# A nanobody against a Bacteroidales helicase-associated domain

The nanobody covered a helical face and an adjoining loop of a helicase-associated domain-containing protein from Bacteroidales. The helices mixed leucines, an isoleucine and a tryptophan with charged and polar residues. Every structure and binding outcome described here was computed, and none was measured.

Target sequence, possibly one domain of the protein: MKNALRWQQNYDLLKAYIAEHHQLPDKKKVENRGLLNWWKYNKKLIKQGRLPHEQLLMLLQLNEMRTKSNGSLVDIASSEPSLT

Starting nanobody: EVQLVESGGGLVQPGGSLRLSCAASGRPISLYNMAWYRQAPGKGRELVAGIGVLGSTKYADSVKGRFTISRDNAKNTLYLQMNSLRPEDTAVYYCAAYDVLQTFLSPGRSKDNNYWGQGTLVTVSS

Computed backbone of the complex, before any changes:
């Protein structure tokens, strides 16, 4: 498995997009297919236990940036946790 | 499935300090957003402090500057350092964990990804 420099380049592009738009790039646009395939491939690597730990945490934080502000733990409270 | 056990609660005078611990087992907390919540008698549960998987923190306005959340991933333990305690800090304090990896892998099941301890009582009274 190699991709350290390429991995970082794709991460930076996707992070910039999600920071601005709070969602993944539009899949109907051809120019977005590379980043979306990269996202999907990394998800597969995580399911296989093959992604380095630091990269895993970076992707988890990226996913948390979708729909709401980055790292908001208010969403934990809004998930209606069970106390019983 | 992570299990959470709080400790460190007790009776303390106003102005005093306590350190709460939340020992986790079953899963490494490095993959969880973690938080402390509290519930005073007759009141709803409120967020006190939270810490994300990359270390970002958030605090309720009422505790900023007095409370510090931290985690030790090697000991699988979450902490809350509480300084300058006031009577209004009296509550049952709960450790909470949100499984961000499972949410990422299976996004339709987010409410199943919350885990809670049983709580530890903090009483601030002169």
């Amino acid at each position: 498995m190699k991709n350290a420099l390429r991995w970082q380049q794709n991460y930076d592009l996707l992070k910039a997009y999600i920071a601005e738009h709070h969602q993944l790039p539009d899949k109907k646009k051809v120019e977005n297919r590379g980043l979306l395939n990269w996202w999907k491939y990394n998800k597969k690597l995580i399911k296989q236990g093959r992604l380095p730990h630091e990269q895993l945490l970076m992707l988890l934080q990226l996913n948390e940036m979708r729909t709401k502000s980055n790292g908001s733990l208010v969403d934990i409270a809004s998930s209606e946790p069970s106390l019983t | 499935e992570v299990q959470l056990v709080e400790s460190g609660g007790g009776l303390v005078q106003p102005g005093g300090s306590l350190r709460l611990s939340c020992a986790a087992s079953g899963r490494p907390i490095s993959l969880y957003n973690m938080a402390w919540y509290r519930q005073a008698p007759g009141k709803g549960r409120e967020l006190v402090a939270g810490i994300g998987v990359l270390g970002s923190t958030k605090y309720a306005d009422s505790v900023k500057g007095r409370f510090t959340i931290s985690r030790d991933n090697a000991k699988n333990t979450l902490y809350l350092q509480m300084n300058s305690l006031r009577p209004e800090d009296t509550a049952v304090y709960y450790c909470a964990a949100y499984d961000v990896l499972q949410t990422f892998l299976s996004p339709g099941r987010s409410k199943d990804n919350n885990y809670w301890g049983q709580g530890t009582l903090v009483t601030v009274s002169s």

Numbering runs sequentially along each chain and follows no antibody scheme. Of the binder's three variable loops, CDR3 and CDR2 lay against the helices, while CDR1 touched target Glu64 and Leu73. Binder Tyr37, Arg45, Tyr98 and Trp116 met the target loop. Each mutant was made from and compared with the best design so far, the incumbent, and only improvements were carried forward.

## CDR1, CDR2 and the flank of CDR3

The first mutant changed asparagine 33 to glycine and isoleucine 51 to arginine. Asn33 had hydrogen-bonded to target Glu64 and rested on target Leu73, which Ile51 only grazed. Predicted binding trailed that of the incumbent, and no reliable pose emerged. Either the lost side chain or the bulky new charge could have been responsible.

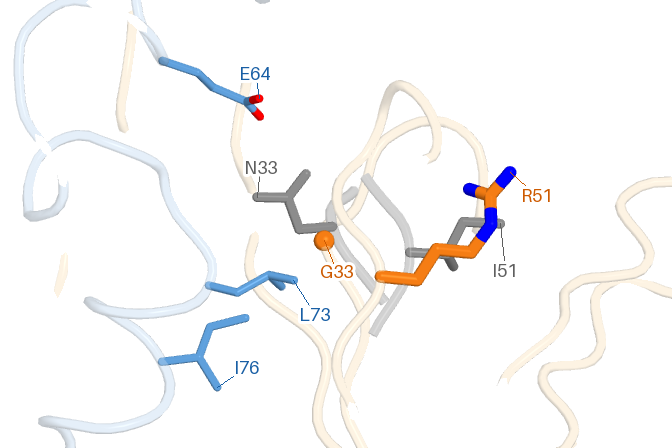
Asparagine 33 to glycine and isoleucine 51 to arginine, with old side chains gray, new ones orange, and target Glu64, Leu73 and Ile76 blue. Here and below, any dashes link polar atoms that lie close in one sampled model; the text goes by what most predictions agree on, which may be fewer bonds.

In CDR3, proline 107 to glycine was paired with arginine 109 to leucine. Neither original residue had touched the target consistently. The computed outcome for target engagement was essentially no change. Gly107 brushed target Lys43 and Leu109 found no partner, suggesting that this stretch contributed little.

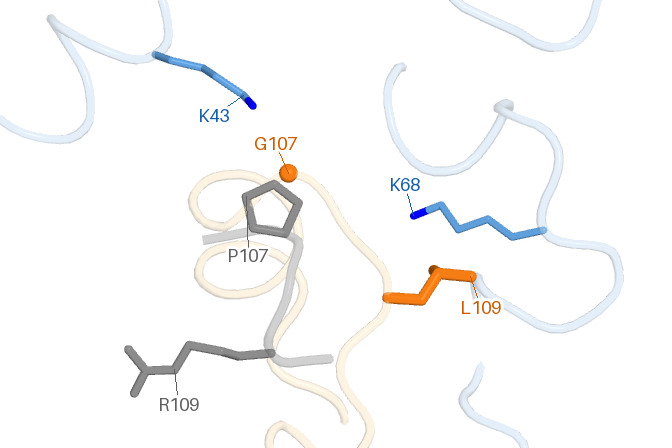
Proline 107 to glycine and arginine 109 to leucine near target Lys43 and Lys68, with the old binder overlaid on the new pose.

Threonine 103 to aspartate, also paired with arginine 109 to leucine, again altered residues without steady contacts. With these installed, the nanobody was predicted to be an equivalent binder. The pose shifted, and Asp103 formed a salt bridge with target Lys68 but approached target Glu64. Attraction and repulsion may have cancelled.

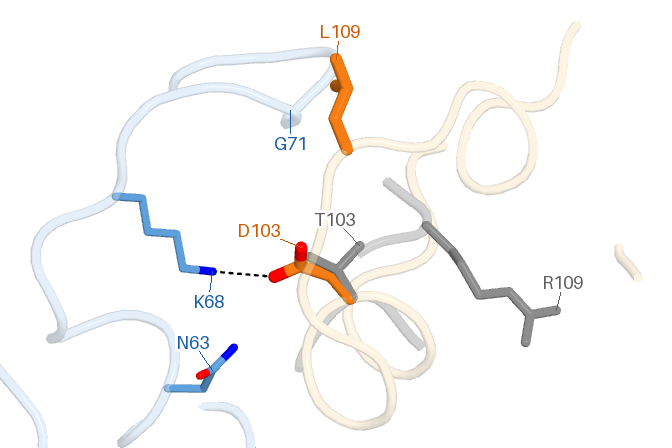
Threonine 103 to aspartate and arginine 109 to leucine near target Asn63, Lys68 and Gly71, with the old binder overlaid on the new pose.

## The helical face and its rim

Phenylalanine 104 to leucine altered a CDR3 residue that had nestled among target Trp39, Lys43, Ile46, Leu60 and Asn63, its backbone hydrogen-bonded to Lys43. The leucine form was expected to grip about as tightly. It lost Ile46 and the hydrogen bond but kept the other contacts, so a smaller hydrophobic side chain apparently sufficed.

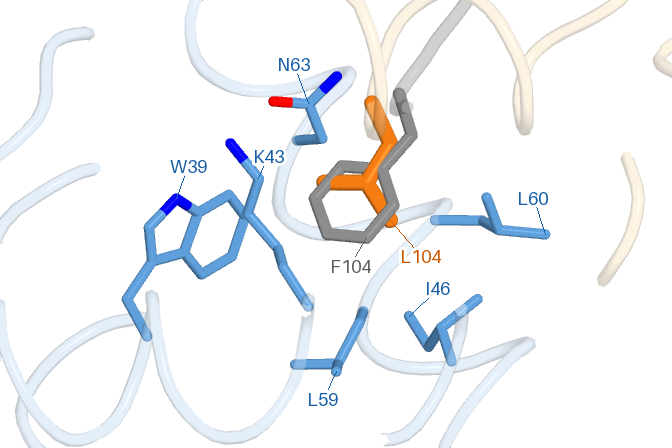
Phenylalanine 104 to leucine among target Trp39, Lys43, Ile46, Leu59, Leu60 and Asn63.

Asparagine 33 to aspartate came with leucine 54 to valine in CDR2. Asn33 had touched target Glu64 and Leu73, and Leu54 had lain against target Leu57 and Gln61. Modelled binding resembled the incumbent's. Asp33 placed like charge beside Glu64, and Val54 reached only Gln61. A new salt bridge from binder Arg45 to target Glu80 may have compensated.

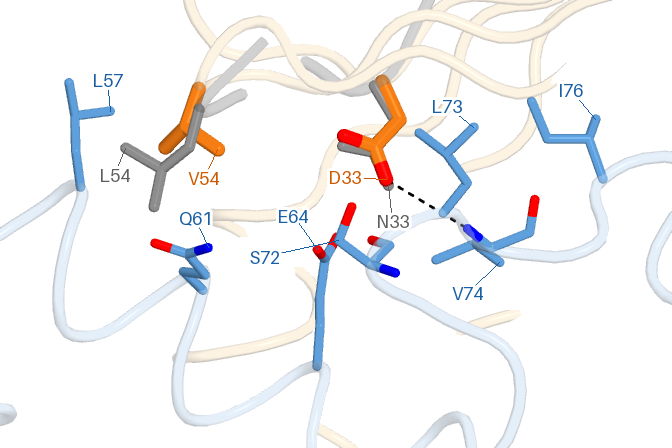
Asparagine 33 to aspartate and leucine 54 to valine near target Leu57, Gln61, Glu64 and Leu73.

Proline 107 to glycine was then made alone, at a position with no regular target partner. Predicted engagement was about unchanged. The glycine also stayed clear, and although binder Asn33 lost its hydrogen bond to target Glu64, that loss seemed to matter little.

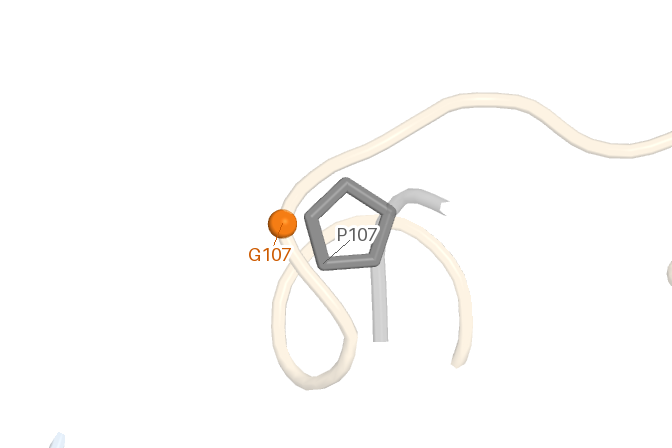
Proline 107 to glycine, with no target residue near enough to draw.

Phenylalanine 104 to glutamate replaced the ring lying against target Trp39, Ile46 and Leu60. With glutamate installed, the nanobody was predicted to be an inferior binder. It could not be placed with confidence. Burying a carboxylate among hydrophobic residues probably cost more than nearby target Lys43 could repay.

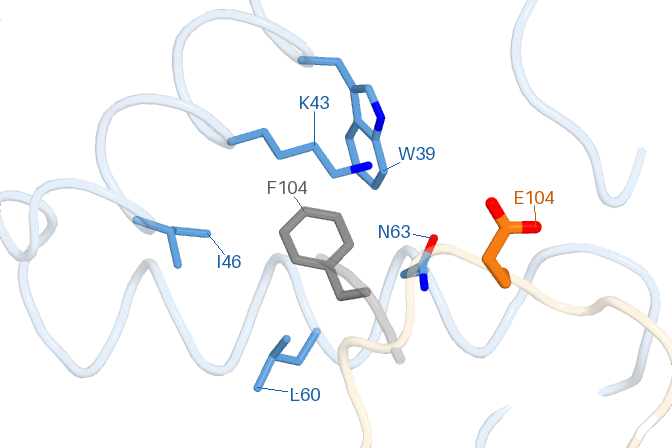
Phenylalanine 104 to glutamate, overlaid on the earlier pose among target Trp39, Lys43, Ile46, Leu60 and Asn63.

The next mutant combined glycine 52 to lysine in CDR2 with threonine 103 to aspartate. Gly52 had grazed target Leu73, while Thr103 had lacked a steady partner. This form was predicted to grip more tightly and became the incumbent. In a shifted pose, Lys52 lightly touched target Glu64 and Leu73, and Asp103 hydrogen-bonded to target Asn63. Binder Phe104 also gained target Leu59, and binder Leu105 gained target Lys43. Better polar pairing may have seated CDR3 more snugly, but neither mutation could be credited alone.

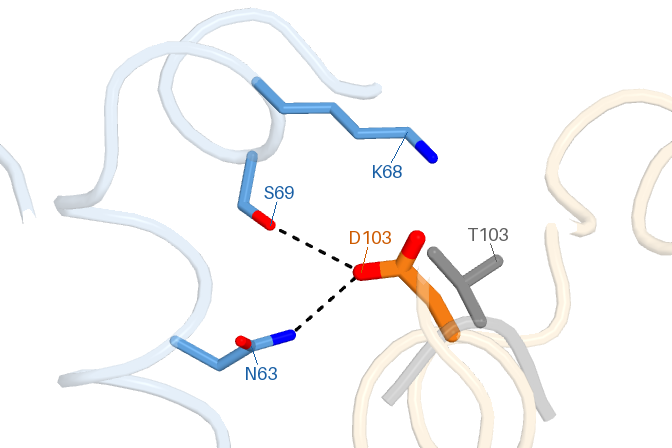
Threonine 103 to aspartate beside target Asn63, Lys68 and Ser69.

## CDR3 along the helices

Valine 100 to aspartate changed a residue in light contact with target Leu60 and Glu64. Computed binding fell far behind the incumbent's, and no dependable pose was found. The carboxylate probably suited neither neighbor, since leucine offers nothing to replace lost water and glutamate repels it.

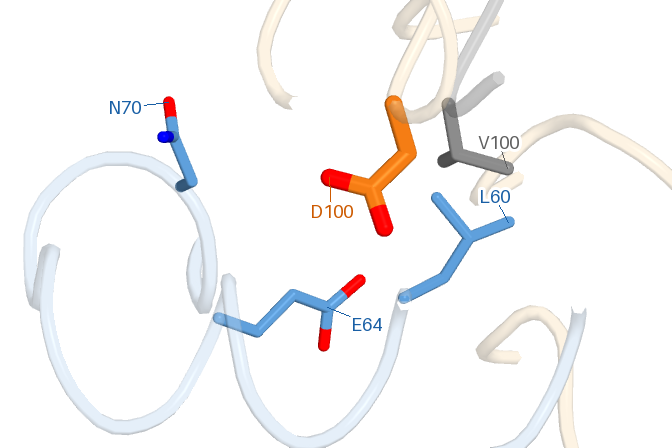
Valine 100 to aspartate near target Leu60, Glu64 and Asn70.

Leucine 105 to tyrosine replaced a side chain resting on target Lys43, Ile46 and Lys47. The predicted outcome for engagement was a large loss. Without a trustworthy pose the cause remained uncertain, but a long, rigid ring may not have fitted where leucine met the isoleucine and the lysines' hydrocarbon stems.

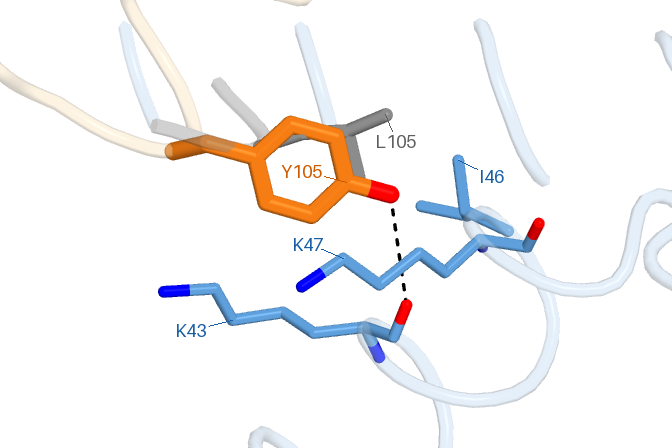
Leucine 105 to tyrosine beside target Lys43, Ile46 and Lys47.

Glycine 108 to histidine added a side chain where there had been no lasting contact. With histidine installed, the nanobody was expected to bind comparably. His108 found no partner either and presumably faced solvent.

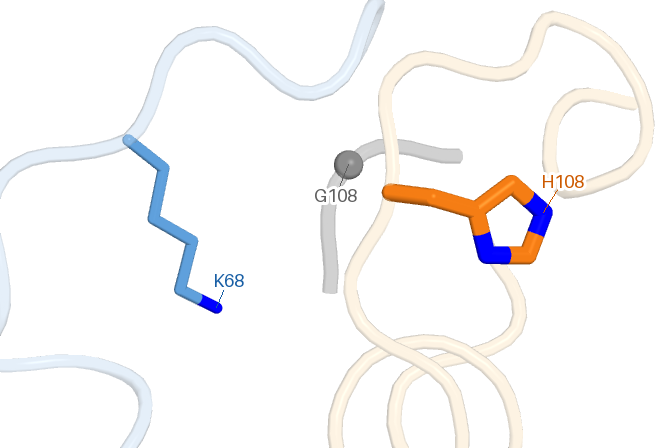
Glycine 108 to histidine, shown with target Lys68.

Phenylalanine 104 to leucine was tried again, now that the ring touched target Leu59 as well as its earlier partners. The leucine form gripped more tightly in the prediction and became the incumbent. The pose shifted, and Leu104 held target Trp39, Leu59, Leu60 and Asn63 while giving up Lys43 and Ile46. The contacts alone did not explain the gain. Since the same mutation had earlier been neutral, leucine perhaps better suited the arrangement adopted with Lys52 and Asp103.

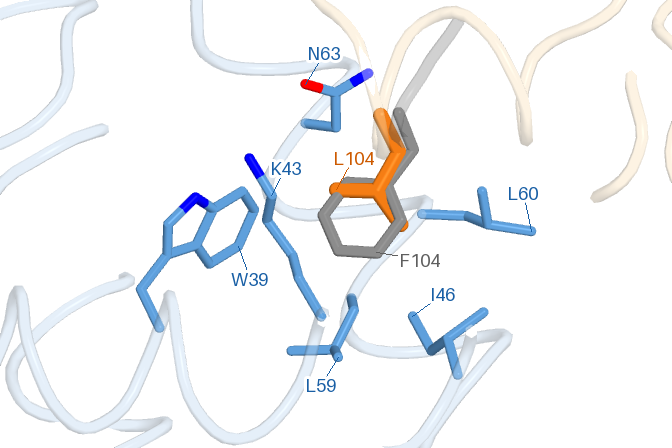
Phenylalanine 104 to leucine, surrounded by target Trp39, Lys43, Ile46, Leu59, Leu60 and Asn63.

Lysine 111 to asparagine altered a CDR3 residue without a consistent contact. Predicted binding was similar to the incumbent's. As the pose moved, Asn111 hydrogen-bonded to target Asn70 and binder Asp103 formed a salt bridge with target Lys68. Binder Tyr37 and Tyr98 lost contacts on the target loop, possibly offsetting those gains.

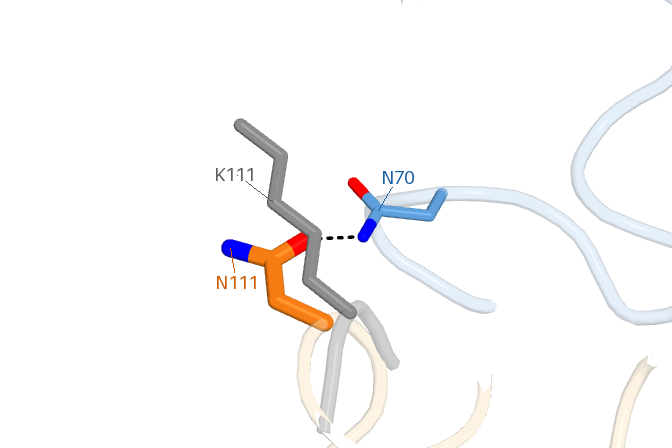
Lysine 111 to asparagine beside target Asn70.

Leucine 104 to asparagine exchanged the residue touching target Trp39, Leu59, Leu60 and Asn63 for a polar one of similar size. The result for modelled engagement was a severe loss. The binder shifted, Asn104 merely brushed target Arg66, and binder Leu54, Val100 and Asp103 each lost a helical contact. As with glutamate, this suggested that the site required a hydrophobic anchor.

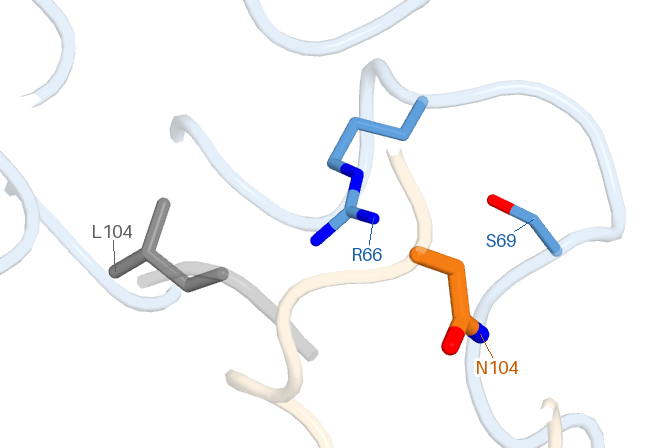
Leucine 104 to asparagine near target Arg66 and Ser69, with the old binder overlaid on the new pose.

## The leucine-rich helix

Leucine 54 to tyrosine enlarged the residue lying on target Leu57 and Gln61. With tyrosine in place, the nanobody was computed to be an equivalent binder. Tyr54 kept Gln61 and exchanged Leu57 for a hydrogen bond to target Glu64, apparently an even trade.

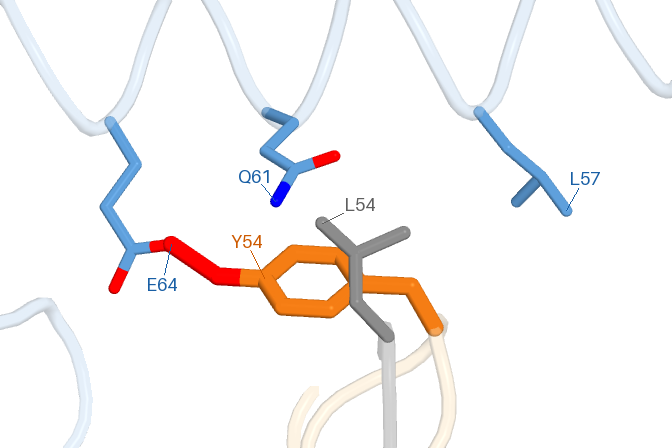
Leucine 54 to tyrosine beside target Leu57, Gln61 and Glu64.

Leucine 101 to valine shortened a CDR3 side chain that had only skimmed target Ile46, Leu56 and Leu60. The valine form was predicted to hold the target more tightly and became the incumbent. In a shifted pose, Val101 settled against Leu56 and Leu60. Binder Leu104 regained target Lys43, to which the backbone of binder Leu105 now hydrogen-bonded. The compact side chain may have let the loop sit closer.

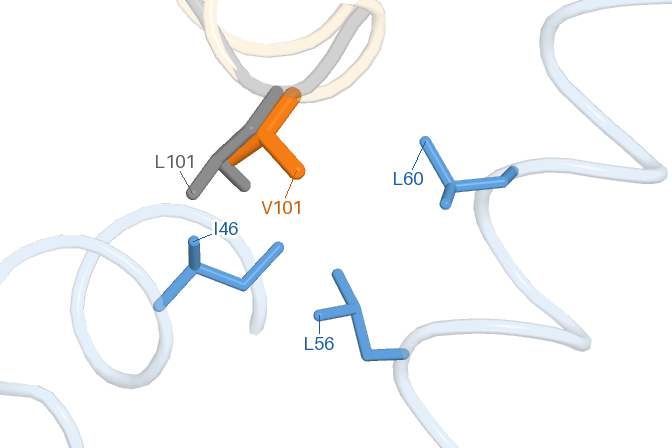
Leucine 101 to valine among target Ile46, Leu56 and Leu60.

## CDR3 beside the target loop

Lysine 111 to asparagine was repeated in this background, where the lysine still had no steady partner. Expected binding roughly matched the incumbent's. Asn111 only grazed target Ser79 and binder Leu31 picked up target Leu56, additions that seemed too marginal to matter.

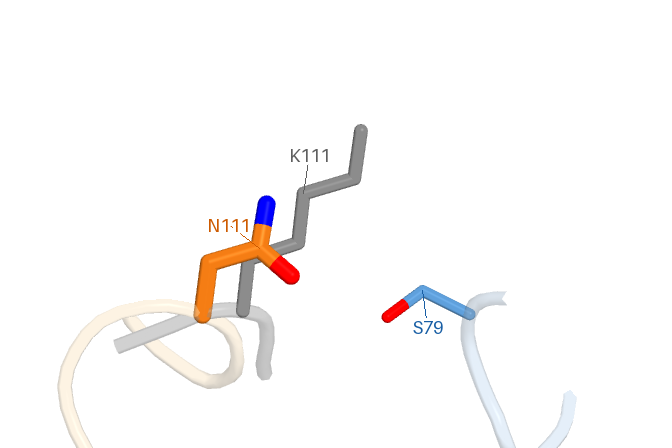
Lysine 111 to asparagine near target Ser79.

Arginine 109 to leucine was combined with asparagine 114 to leucine. Arg109 had lacked stable contacts, while Asn114 had brushed target Asp75, Ala77 and Ser79. The predicted effect on engagement was negligible. The pose shifted and Leu114 lay against target Leu73 and Ile76, while Leu109 remained free. The target loop may have been too mobile to reward extra hydrophobic contact.

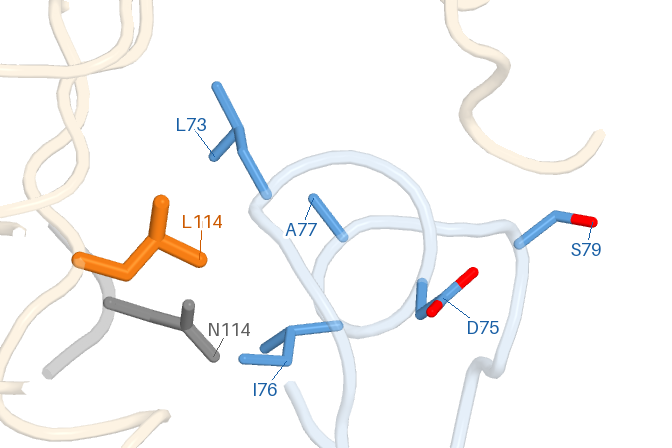
Asparagine 114 to leucine beside target Leu73, Asp75, Ile76, Ala77 and Ser79.

Proline 107 to glycine returned, with the proline now just reaching target Arg66. With glycine installed, the nanobody was modelled as an equivalent binder. The pose moved and the Gly107 backbone hydrogen-bonded to Arg66, a gain perhaps balanced by the cost of ordering a more flexible loop.

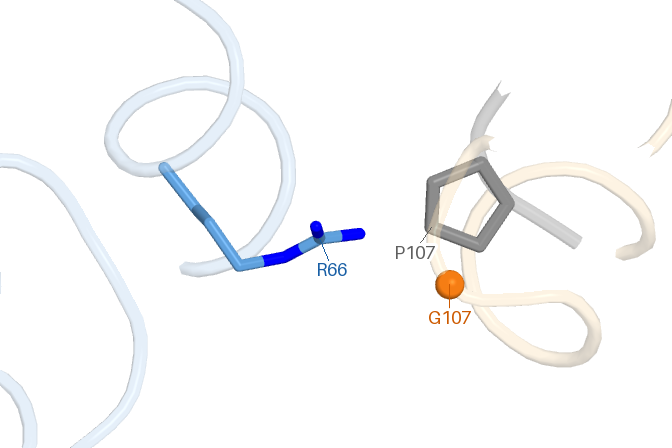
Proline 107 to glycine beside target Arg66.

## The interface as a whole

The best design carried glycine 52 to lysine, leucine 101 to valine, threonine 103 to aspartate and phenylalanine 104 to leucine. Its predicted binding was far better than the starting nanobody's, although its interface was modelled with only moderate confidence.

Final nanobody: EVQLVESGGGLVQPGGSLRLSCAASGRPISLYNMAWYRQAPGKGRELVAGIKVLGSTKYADSVKGRFTISRDNAKNTLYLQMNSLRPEDTAVYYCAAYDVVQDLLSPGRSKDNNYWGQGTLVTVSS

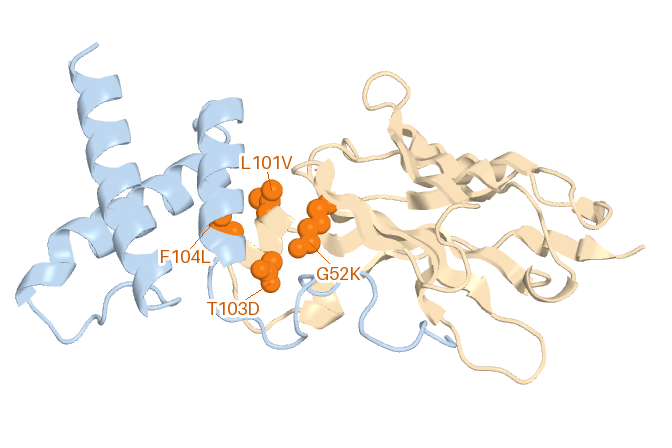
The final complex, with the target pale blue, the binder pale orange and side chains that differ from the start as orange spheres.

The predictions favored a binder that laid compact hydrophobic CDR3 side chains on the target's helices. Binder Leu104 sat among target Trp39, Lys43, Leu59, Leu60 and Asn63. Binder Val100 and Val101 shared target Leu60, with Val101 also reaching target Leu56, and binder Leu105 covered target Lys43, Ile46 and Lys47.

Around this core, the predictions favored binder Lys52 and Asp103 as a pair, facing target Glu64 and Asn63 respectively. Binder position 54 accepted other side chains, and the mutations tried from positions 107 to 114 made little difference, even when they added contacts. The changes to avoid, according to the predictions, were a charged or polar residue at binder position 104, an acid at 100, a bulky tyrosine at 105, and glycine at 33 combined with arginine at 51.